The target is a STAS domain-containing protein from Actinomycetota.

Target sequence: MRSPEAPLPEPVVWALGPGLARADIPGLCDRLEILLDAVDGVVEFDVSAVHRPDAVTVDALARLHLAARRRGRRIQISGASPGLVALLSLIGLADVLPLR

Starting nanobody, numbered sequentially along the chain: QVQLQESGGGLVQPGGSLRLSCAASGDVSSILLLGWYRQSPGKQRELVATIDREDEAVHVYSVKGRFTISRENAKNAWYLQMNSLKPEDTGVYYCHATIRGGRQSWGQGTQVTVSS

Modelled complex:
């Protein structure tokens, strides 16, 4: 919690690499939870390296969102390709994940 | 317990570079997250960058593209490469570790001064 006089914490940027596997998602969520306990700002996932988004990508983003929400925190997404935006919209996640 | 020792601070001109180092000793296997924080004159201590056990790094916007956190597993050390330094980067830089169980460890701090 910050005082009214303090600057807002800067977002932190986490670049997701290509080649995310379904088996990686639980560990990714655990590491996000550790990060959220250490930092105050929004965690932004830069997904510009994800050139061929798929159901694993969408699953990962959904589960990261849920992990943050359980802690009363938020994530945001940057660098999403039009293909990824379309996938998120198809399953209804675009309404709950702030895209930057 | 985990002990942290920083090195590498100093005086540098705008546009210059510095490399900070942090060495960890003690129960290093208990470290979950490694990081750098800074405290500028008149401000609260703030995060700069973190790196986790899987070498995933995050940086705040103001240093993204200029600063890079990295880790050397064999030496239980992590680094902050600071390029394109600005006067606004002036402050005391602390290395930090998040420990299993929620405890934290801090280094003593190293001064970075960016001035003509």
């Amino acid at each position: 919690m910050r005082s009214p006089e303090a600057p807002l914490p800067e977002p932190v940027v986490w670049a997701l690499g290509p080649g995310l596997a379904r088996a990686d998602i639980p560990g990714l969520c655990d590491r996000l939870e550790i990060l959220l306990d250490a930092v105050d700002g929004v965690v932004e996932f830069d997904v510009s390296a994800v050139h061929r988004p798929d159901a694993v990508t969408v699953d990962a983003l959904a589960r990261l969102h849920l992990a943050a929400r359980r802690r009363g925190r938020r994530i945001q997404i940057s660098g999403a390709s039009p293909g990824l935006v379309a996938l998120l919209s198809l399953i209804g996640l675009a309404d709950v994940l702030p895209l930057r | 317990q985990v002990q942290l020792q920083e090195s590498g601070g100093g005086l540098v001109q705008p546009g210059g570079s510095l490399r900070l180092s942090c060495a960890a000793s003690g129960d290093v296997s208990s470290i979950l997250l490694l990081g750098w924080y800074r405290q500028s004159p008149g401000k609260q201590r703030e995060l700069v960058a973190t790196i986790d056990r899987e070498d995933e790094a995050v940086h705040v916007y103001s240093v993204k593209g200029r600063f890079t956190i990295s880790r050397e597993n064999a030496k239980n050390a992590w680094y902050l490469q600071m390029n394109s330094l600005k006067p606004e980067d002036t402050g005391v830089y602390y290395c930090h570790a998040t420990i299993r169980g929620g405890r934290q460890s801090w280094g003593q701090g190293t001064q970075v001064t960016v001035s003509s």

Every structure here, and every gain, loss or absence of change, is computed rather than measured.

We begin with T50F and D52W in the nanobody's CDR2, and predicted binding is greatly reduced. In the parent, Thr50 packs against Leu35 of a target helix, while Asp52 forms a salt bridge with the target's Arg31. The aromatic replacements add bulk and remove that charge pair. Either could matter, but the model cannot place this design reliably.

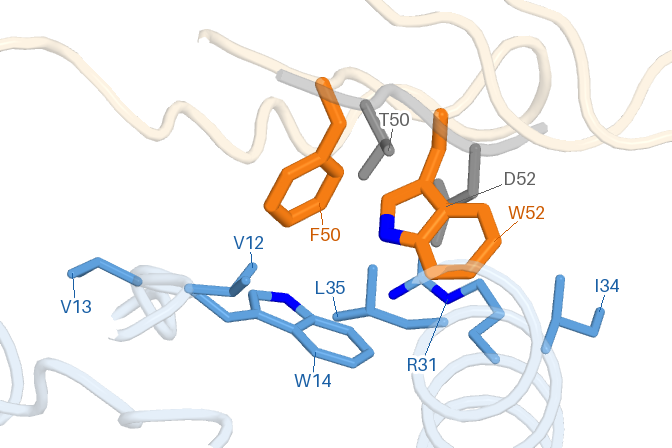
D52W and T50F near the target's Trp14, Arg31 and Leu35, with old side chains gray, new ones orange and target residues blue. In every panel, a dashed line is a polar contact in that particular model; the discussion ignores those that don't recur across predictions.

Next come L32F in CDR1 and E54S and H59K in CDR2. The modelled interface deteriorates sharply. The parent's Leu32 rests on the target's Ile34, Glu54 lies against its Arg31, and His59 makes a backbone hydrogen bond to its Val13. Losing an acid and adding a lysine may be unwelcome near an arginine, though no dependable pose emerges.

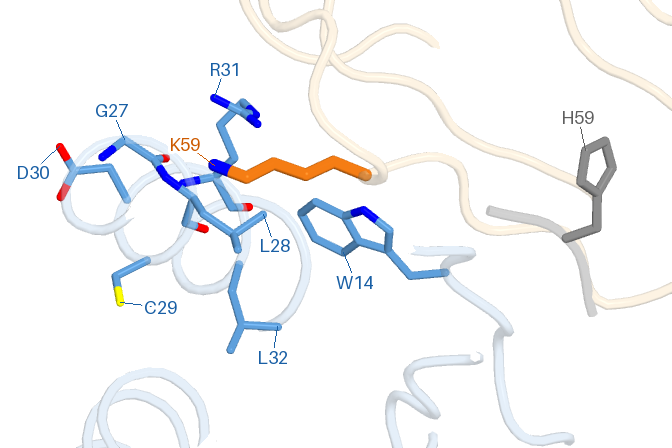
H59K, overlaid on the parent's pose, with the target's Trp14 and Arg31.

Combining L32Y with the CDR2 mutations E56W and V58F is expected to reduce affinity greatly. The parent's Glu56 hydrogen-bonds to the target's Trp14, and Val58 nestles between the target's Val12–Trp14 strand and Leu35. Large rings may crowd these sites, but the new contacts cannot be determined.

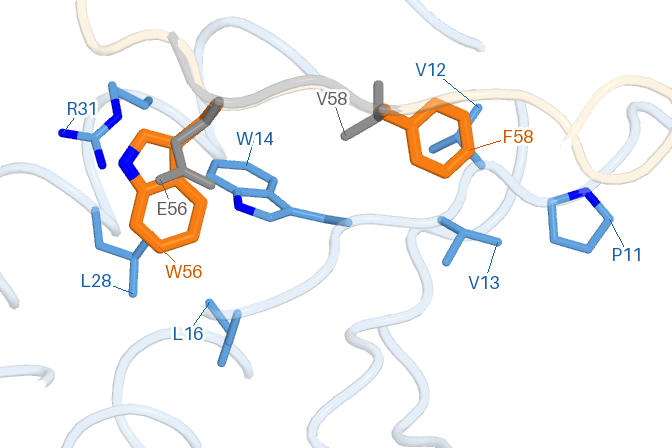
V58F and E56W, overlaid on the parent's pose, with the target's Val12, Val13 and Trp14.

With D52Q, E56S and A57G, all in CDR2, predicted binding falls steeply. The design gives up the acids that meet the target's Arg31 and Trp14, and Ala57, which only grazes the target strand, becomes a flexible glycine. Its placement is too uncertain to separate these effects.

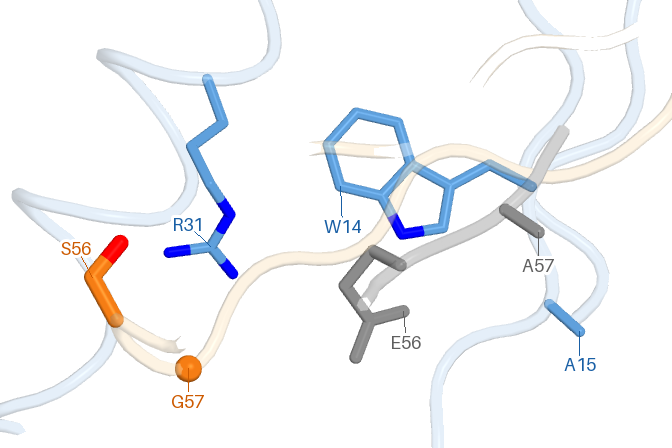
A57G and E56S, overlaid on the parent's pose, with the target's Trp14, Ala15 and Arg31.

Now take L33A in CDR1 with D52K. Predicted binding is strongly reduced. The parent's Leu33 covers the target's Ile34 and Leu35, which alanine would struggle to reach, and lysine puts a positive charge by the target's Arg31. Both explanations are inferences, since no reliable complex results.

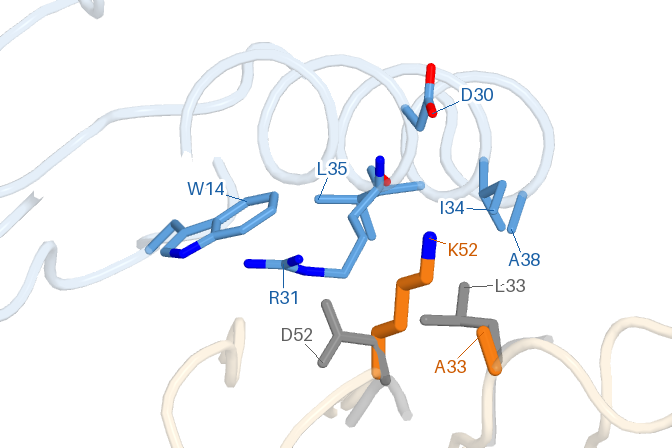
D52K and L33A, overlaid on the parent's pose, with the target's Arg31, Ile34 and Leu35.

The pair V58A and T98S, the latter in CDR3, is expected to enhance affinity. Where Val58 touched the target's Val12, Val13, Trp14 and Leu35, alanine keeps only Trp14, and the nanobody's framework Leu47 now reaches Val12. Ser98, like the threonine, just brushes the target's Ala38. A smaller residue at 58 may let the surfaces settle together, although neither mutation is tested alone. This design becomes the parent.

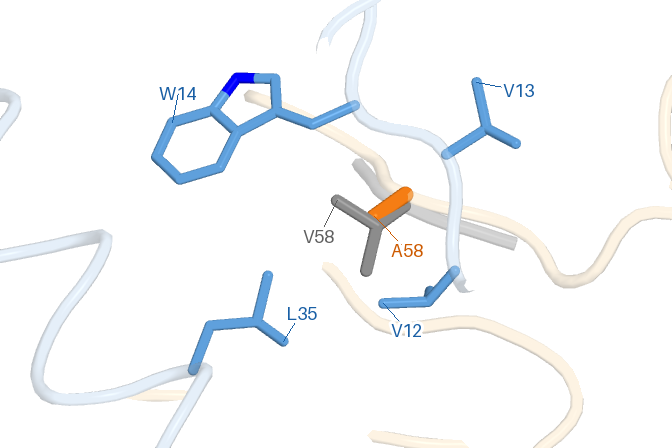
V58A with the target's Val12, Val13, Trp14 and Leu35.

On that background we make L32N, E56D and S98E, and the modelled interface improves. Asn32 still packs on the target's Ile34, and Glu98 has no lasting contact. Asp56 stays against the target's Trp14 and adds a salt bridge to Arg31, while framework Tyr61 gains backbone hydrogen bonds to the target's Glu10 and Pro11. The shorter acid plausibly positions its charge better, though the gain belongs to the set. All three mutations carry forward.

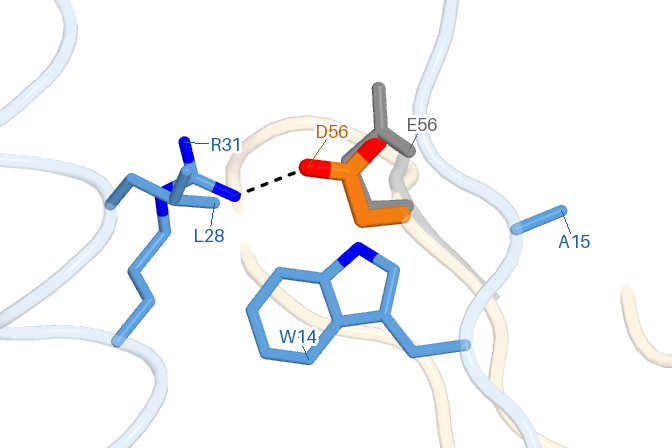
E56D with the target's Trp14 and Arg31.

When L33I, E54F and A58N are introduced, predicted binding is greatly reduced. These positions meet the target's Ile34 and Leu35, Arg31, and Trp14, respectively. Asparagine may be too large or polar for the site alanine occupies, but without a trustworthy pose the other mutations remain equally suspect.

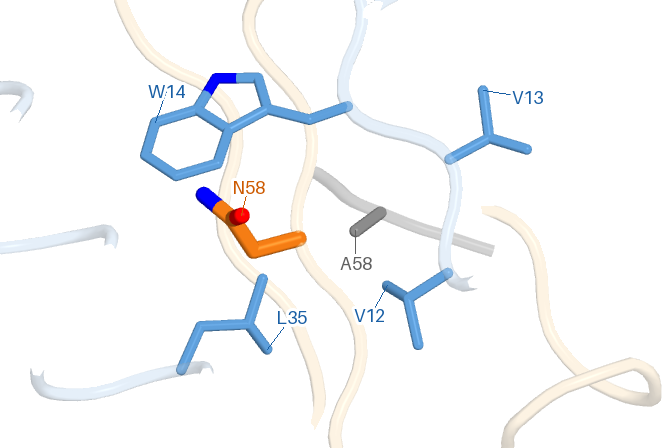
A58N with the target's Val12, Val13, Trp14 and Leu35.

D56Q with A57G is expected to reduce affinity. Gln56 still packs on the target's Trp14 and hydrogen-bonds to the backbone of Ala15, but the salt bridge to Arg31 is gone. Position 57 remains peripheral. Elsewhere, the nanobody's His59 gains packing on the target's Val13 as Lys64 loses it, and Tyr61 loses its bond to Glu10. The neutral hydrogen bond seems a poor exchange for the charge pair.

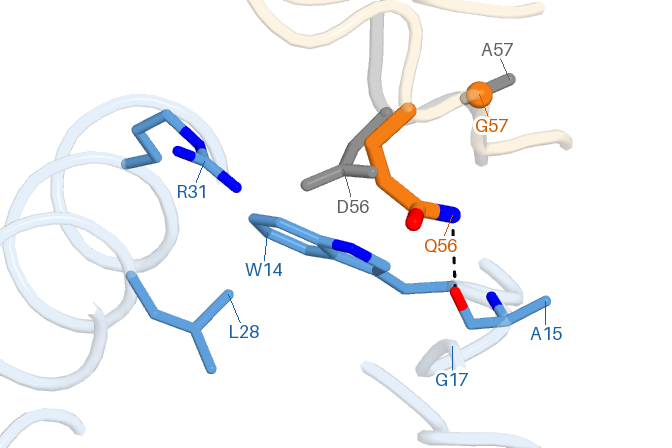
D56Q and A57G with the target's Trp14, Ala15 and Arg31.

At the same positions we try D56S and A57I, and the modelled interface deteriorates markedly. Ser56 keeps contact with the target's Trp14 but loses the Arg31 bridge. Ile57 gains a backbone hydrogen bond to the target's Ala15 and His59 packs on Val13, while Asn32 leaves Ile34. Extra contact with the strand apparently cannot make up for losses on the helix.

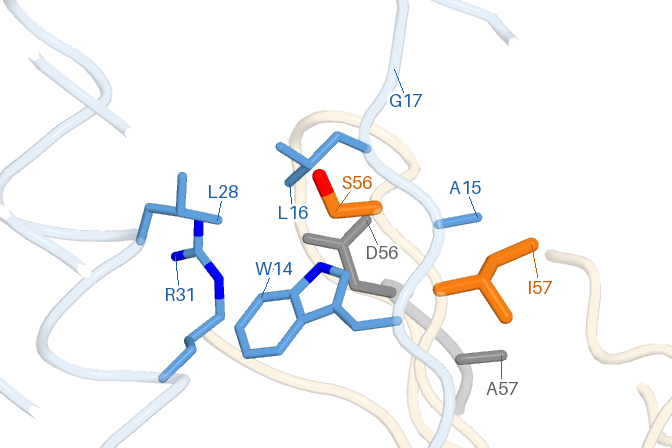
D56S and A57I with the target's Trp14, Ala15 and Arg31.

For D56R with H59L, predicted binding drops severely. The parent's salt bridge gives way to an arginine that could repel the target's Arg31. Leucine could in principle keep position 59's backbone bond to the target's Val13, but the model offers no firm arrangement to check.

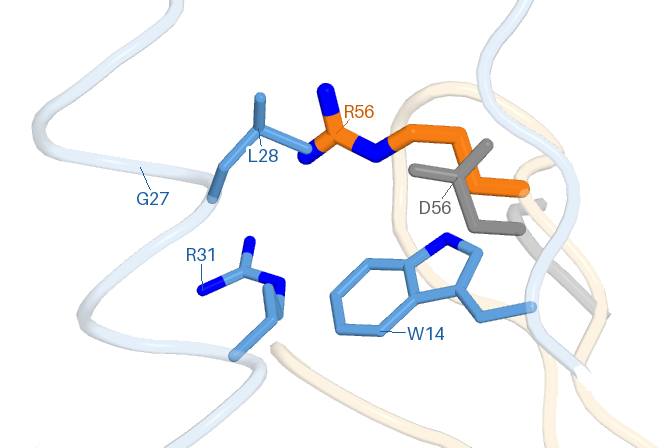
D56R with the target's Trp14 and Arg31.

We turn to D52N and E98S, and predicted binding is improved. Asp52 had a salt bridge to the target's Arg31, whereas Asn52 scarcely touches it, and position 98 still makes no stable contact. The nanobody's Leu33 also loses the target's Ile34, and Tyr61 its backbone bond to Pro11. These contacts do not explain the gain, although Asp56 still pairs with Arg31 and may make another acid unnecessary. This is the new parent.

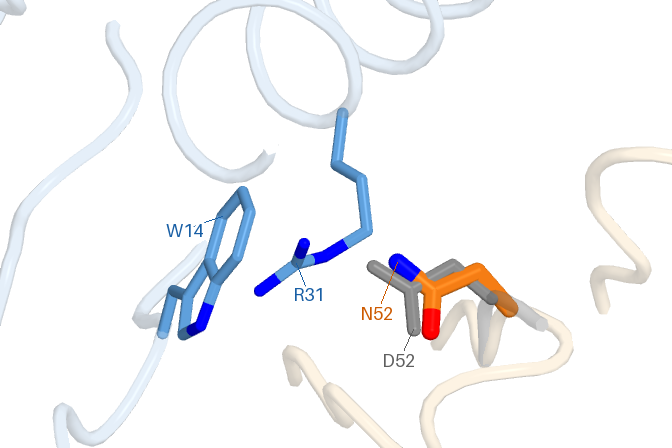
D52N with the target's Trp14 and Arg31.

Introducing D56I and A57T is expected to reduce affinity substantially. The parent's Asp56 packs on the target's Trp14 and Arg31 and now supplies the only salt bridge to that arginine. Isoleucine cannot replace it, and threonine adds branching next door. No convincing pose is found.

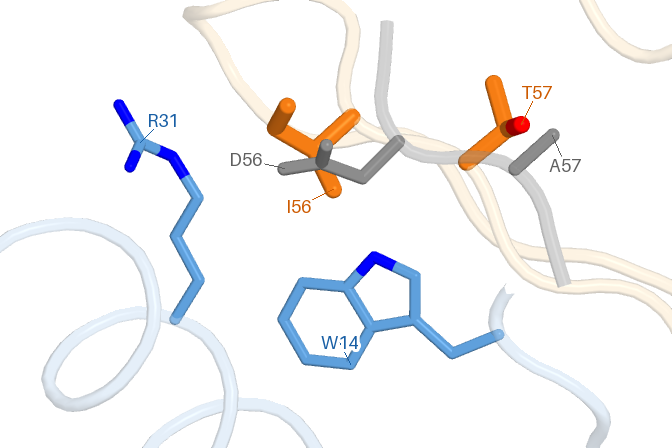
D56I and A57T with the target's Trp14 and Arg31.

With E54Q and H59L, the modelled interface deteriorates greatly. Glutamine removes a negative charge beside the target's Arg31, and leucine again replaces the histidine whose backbone pairs with the target's Val13. Either may contribute, as the binding geometry is unresolved.

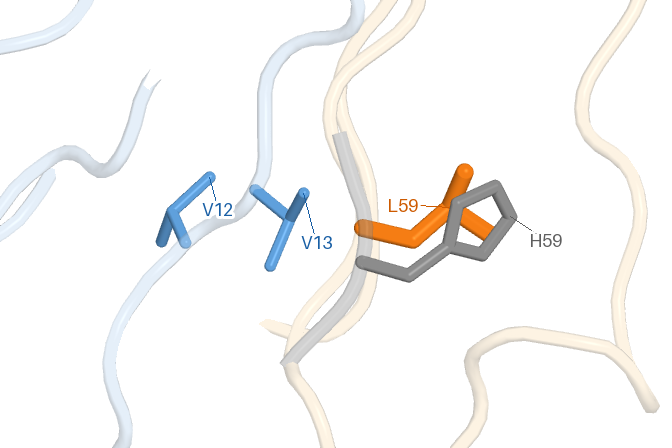
H59L with the target's Val12 and Val13.

The next design carries T50E, E54F and A58P, and predicted binding is far weaker. It puts a charge where threonine meets the target's hydrophobic Leu35, and removes an acid beside Arg31. Proline may also distort the backbone next to the bond between His59 and the target strand. The model cannot settle on a complex.

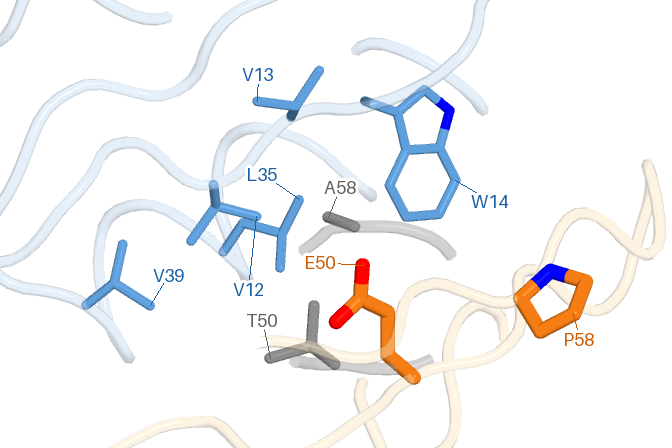
T50E and A58P with the target's Val12, Trp14 and Leu35.

L33S together with A58D is expected to reduce affinity sharply. The parent's Leu33 and Ala58 make nonpolar contacts with the target's Leu35 and Trp14. Burying polar replacements there would probably be costly, although their actual contacts are unknown.

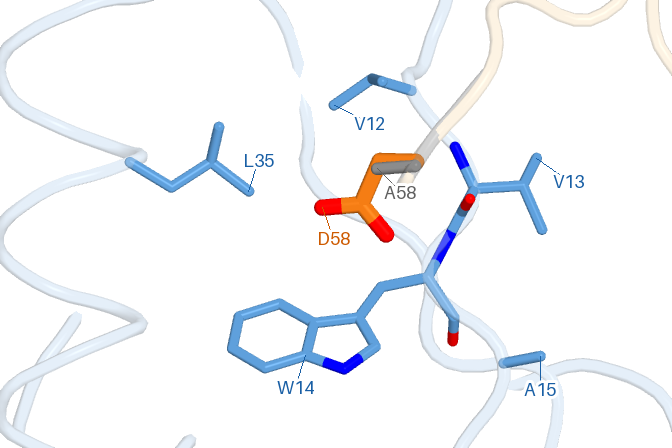
A58D, overlaid on the parent's pose, with the target's Val12, Trp14 and Leu35.

After E54K and D56G, predicted binding is greatly reduced. Both of the parent's acids against the target's Arg31 disappear, one turning positive and the other losing the side chain that also covers Trp14. Electrostatics is a likely cause, with no reliable pose to confirm it.

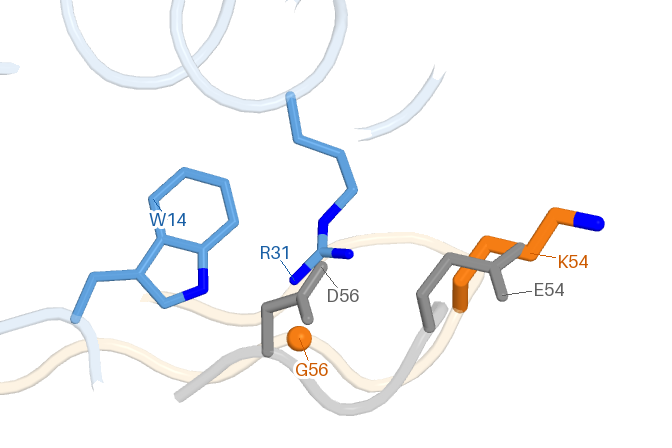
D56G and E54K with the target's Trp14 and Arg31.

Pairing T50P with D56E makes the modelled interface deteriorate severely, leaving no dependable pose. Glutamate keeps the charge at 56, but earlier parents carrying it lacked that position's bridge to the target's Arg31. Proline may separately disturb the backbone where Thr50 meets the target's Leu35.

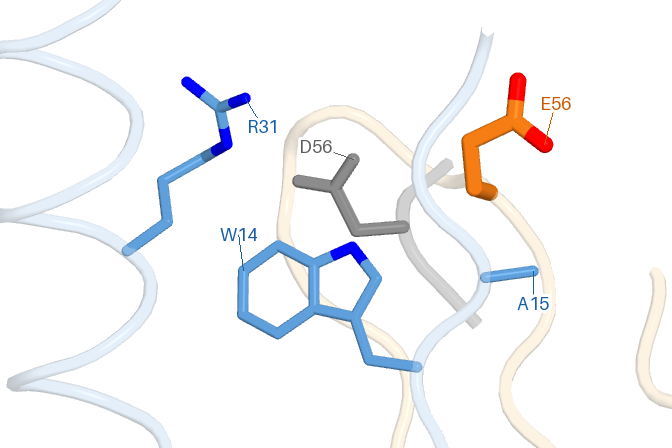
D56E, overlaid on the parent's pose, with the target's Trp14, Ala15 and Arg31.

The best design is therefore the parent carrying L32N, D52N, E56D, V58A and T98S. Its modelled interface is confident, and predicted binding is greatly improved over the start.

Final sequence: QVQLQESGGGLVQPGGSLRLSCAASGDVSSINLLGWYRQSPGKQRELVATINREDDAAHVYSVKGRFTISRENAKNAWYLQMNSLKPEDTGVYYCHASIRGGRQSWGQGTQVTVSS

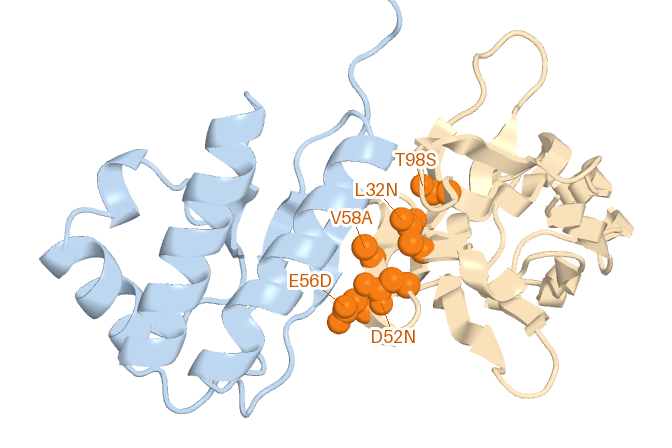
The whole final complex, with the target pale blue, the nanobody pale orange and side chains that differ from the start as orange spheres.

So what does this target want? The predictions favor a short acid at nanobody position 56, lying against the target's Trp14 and pairing with Arg31, with Glu54 nearby. Asparagine serves at 52 when Asp56 is present, and small, nonpolar alanine suits 58. Along the target helix, the favored design keeps Leu33 and Thr50 against Leu35, and Asn32 against Ile34.

His59 holds the target strand through its backbone, and the framework, never mutated here, carries much of the rest. Nonpolar Leu47 and Val60 cover the target's Val12, Tyr37 bonds to the backbone of Ala38, Tyr61 bonds to Glu44 and Gln76, Ser62 bonds to Glu10, and Lys64 pairs with Asp46.

The predictions argue against losing the aspartate at 56, placing positive charge near the target's Arg31, or putting aromatics or proline at 50 and 58. Because every design changes several residues together, these preferences are inferences from combinations.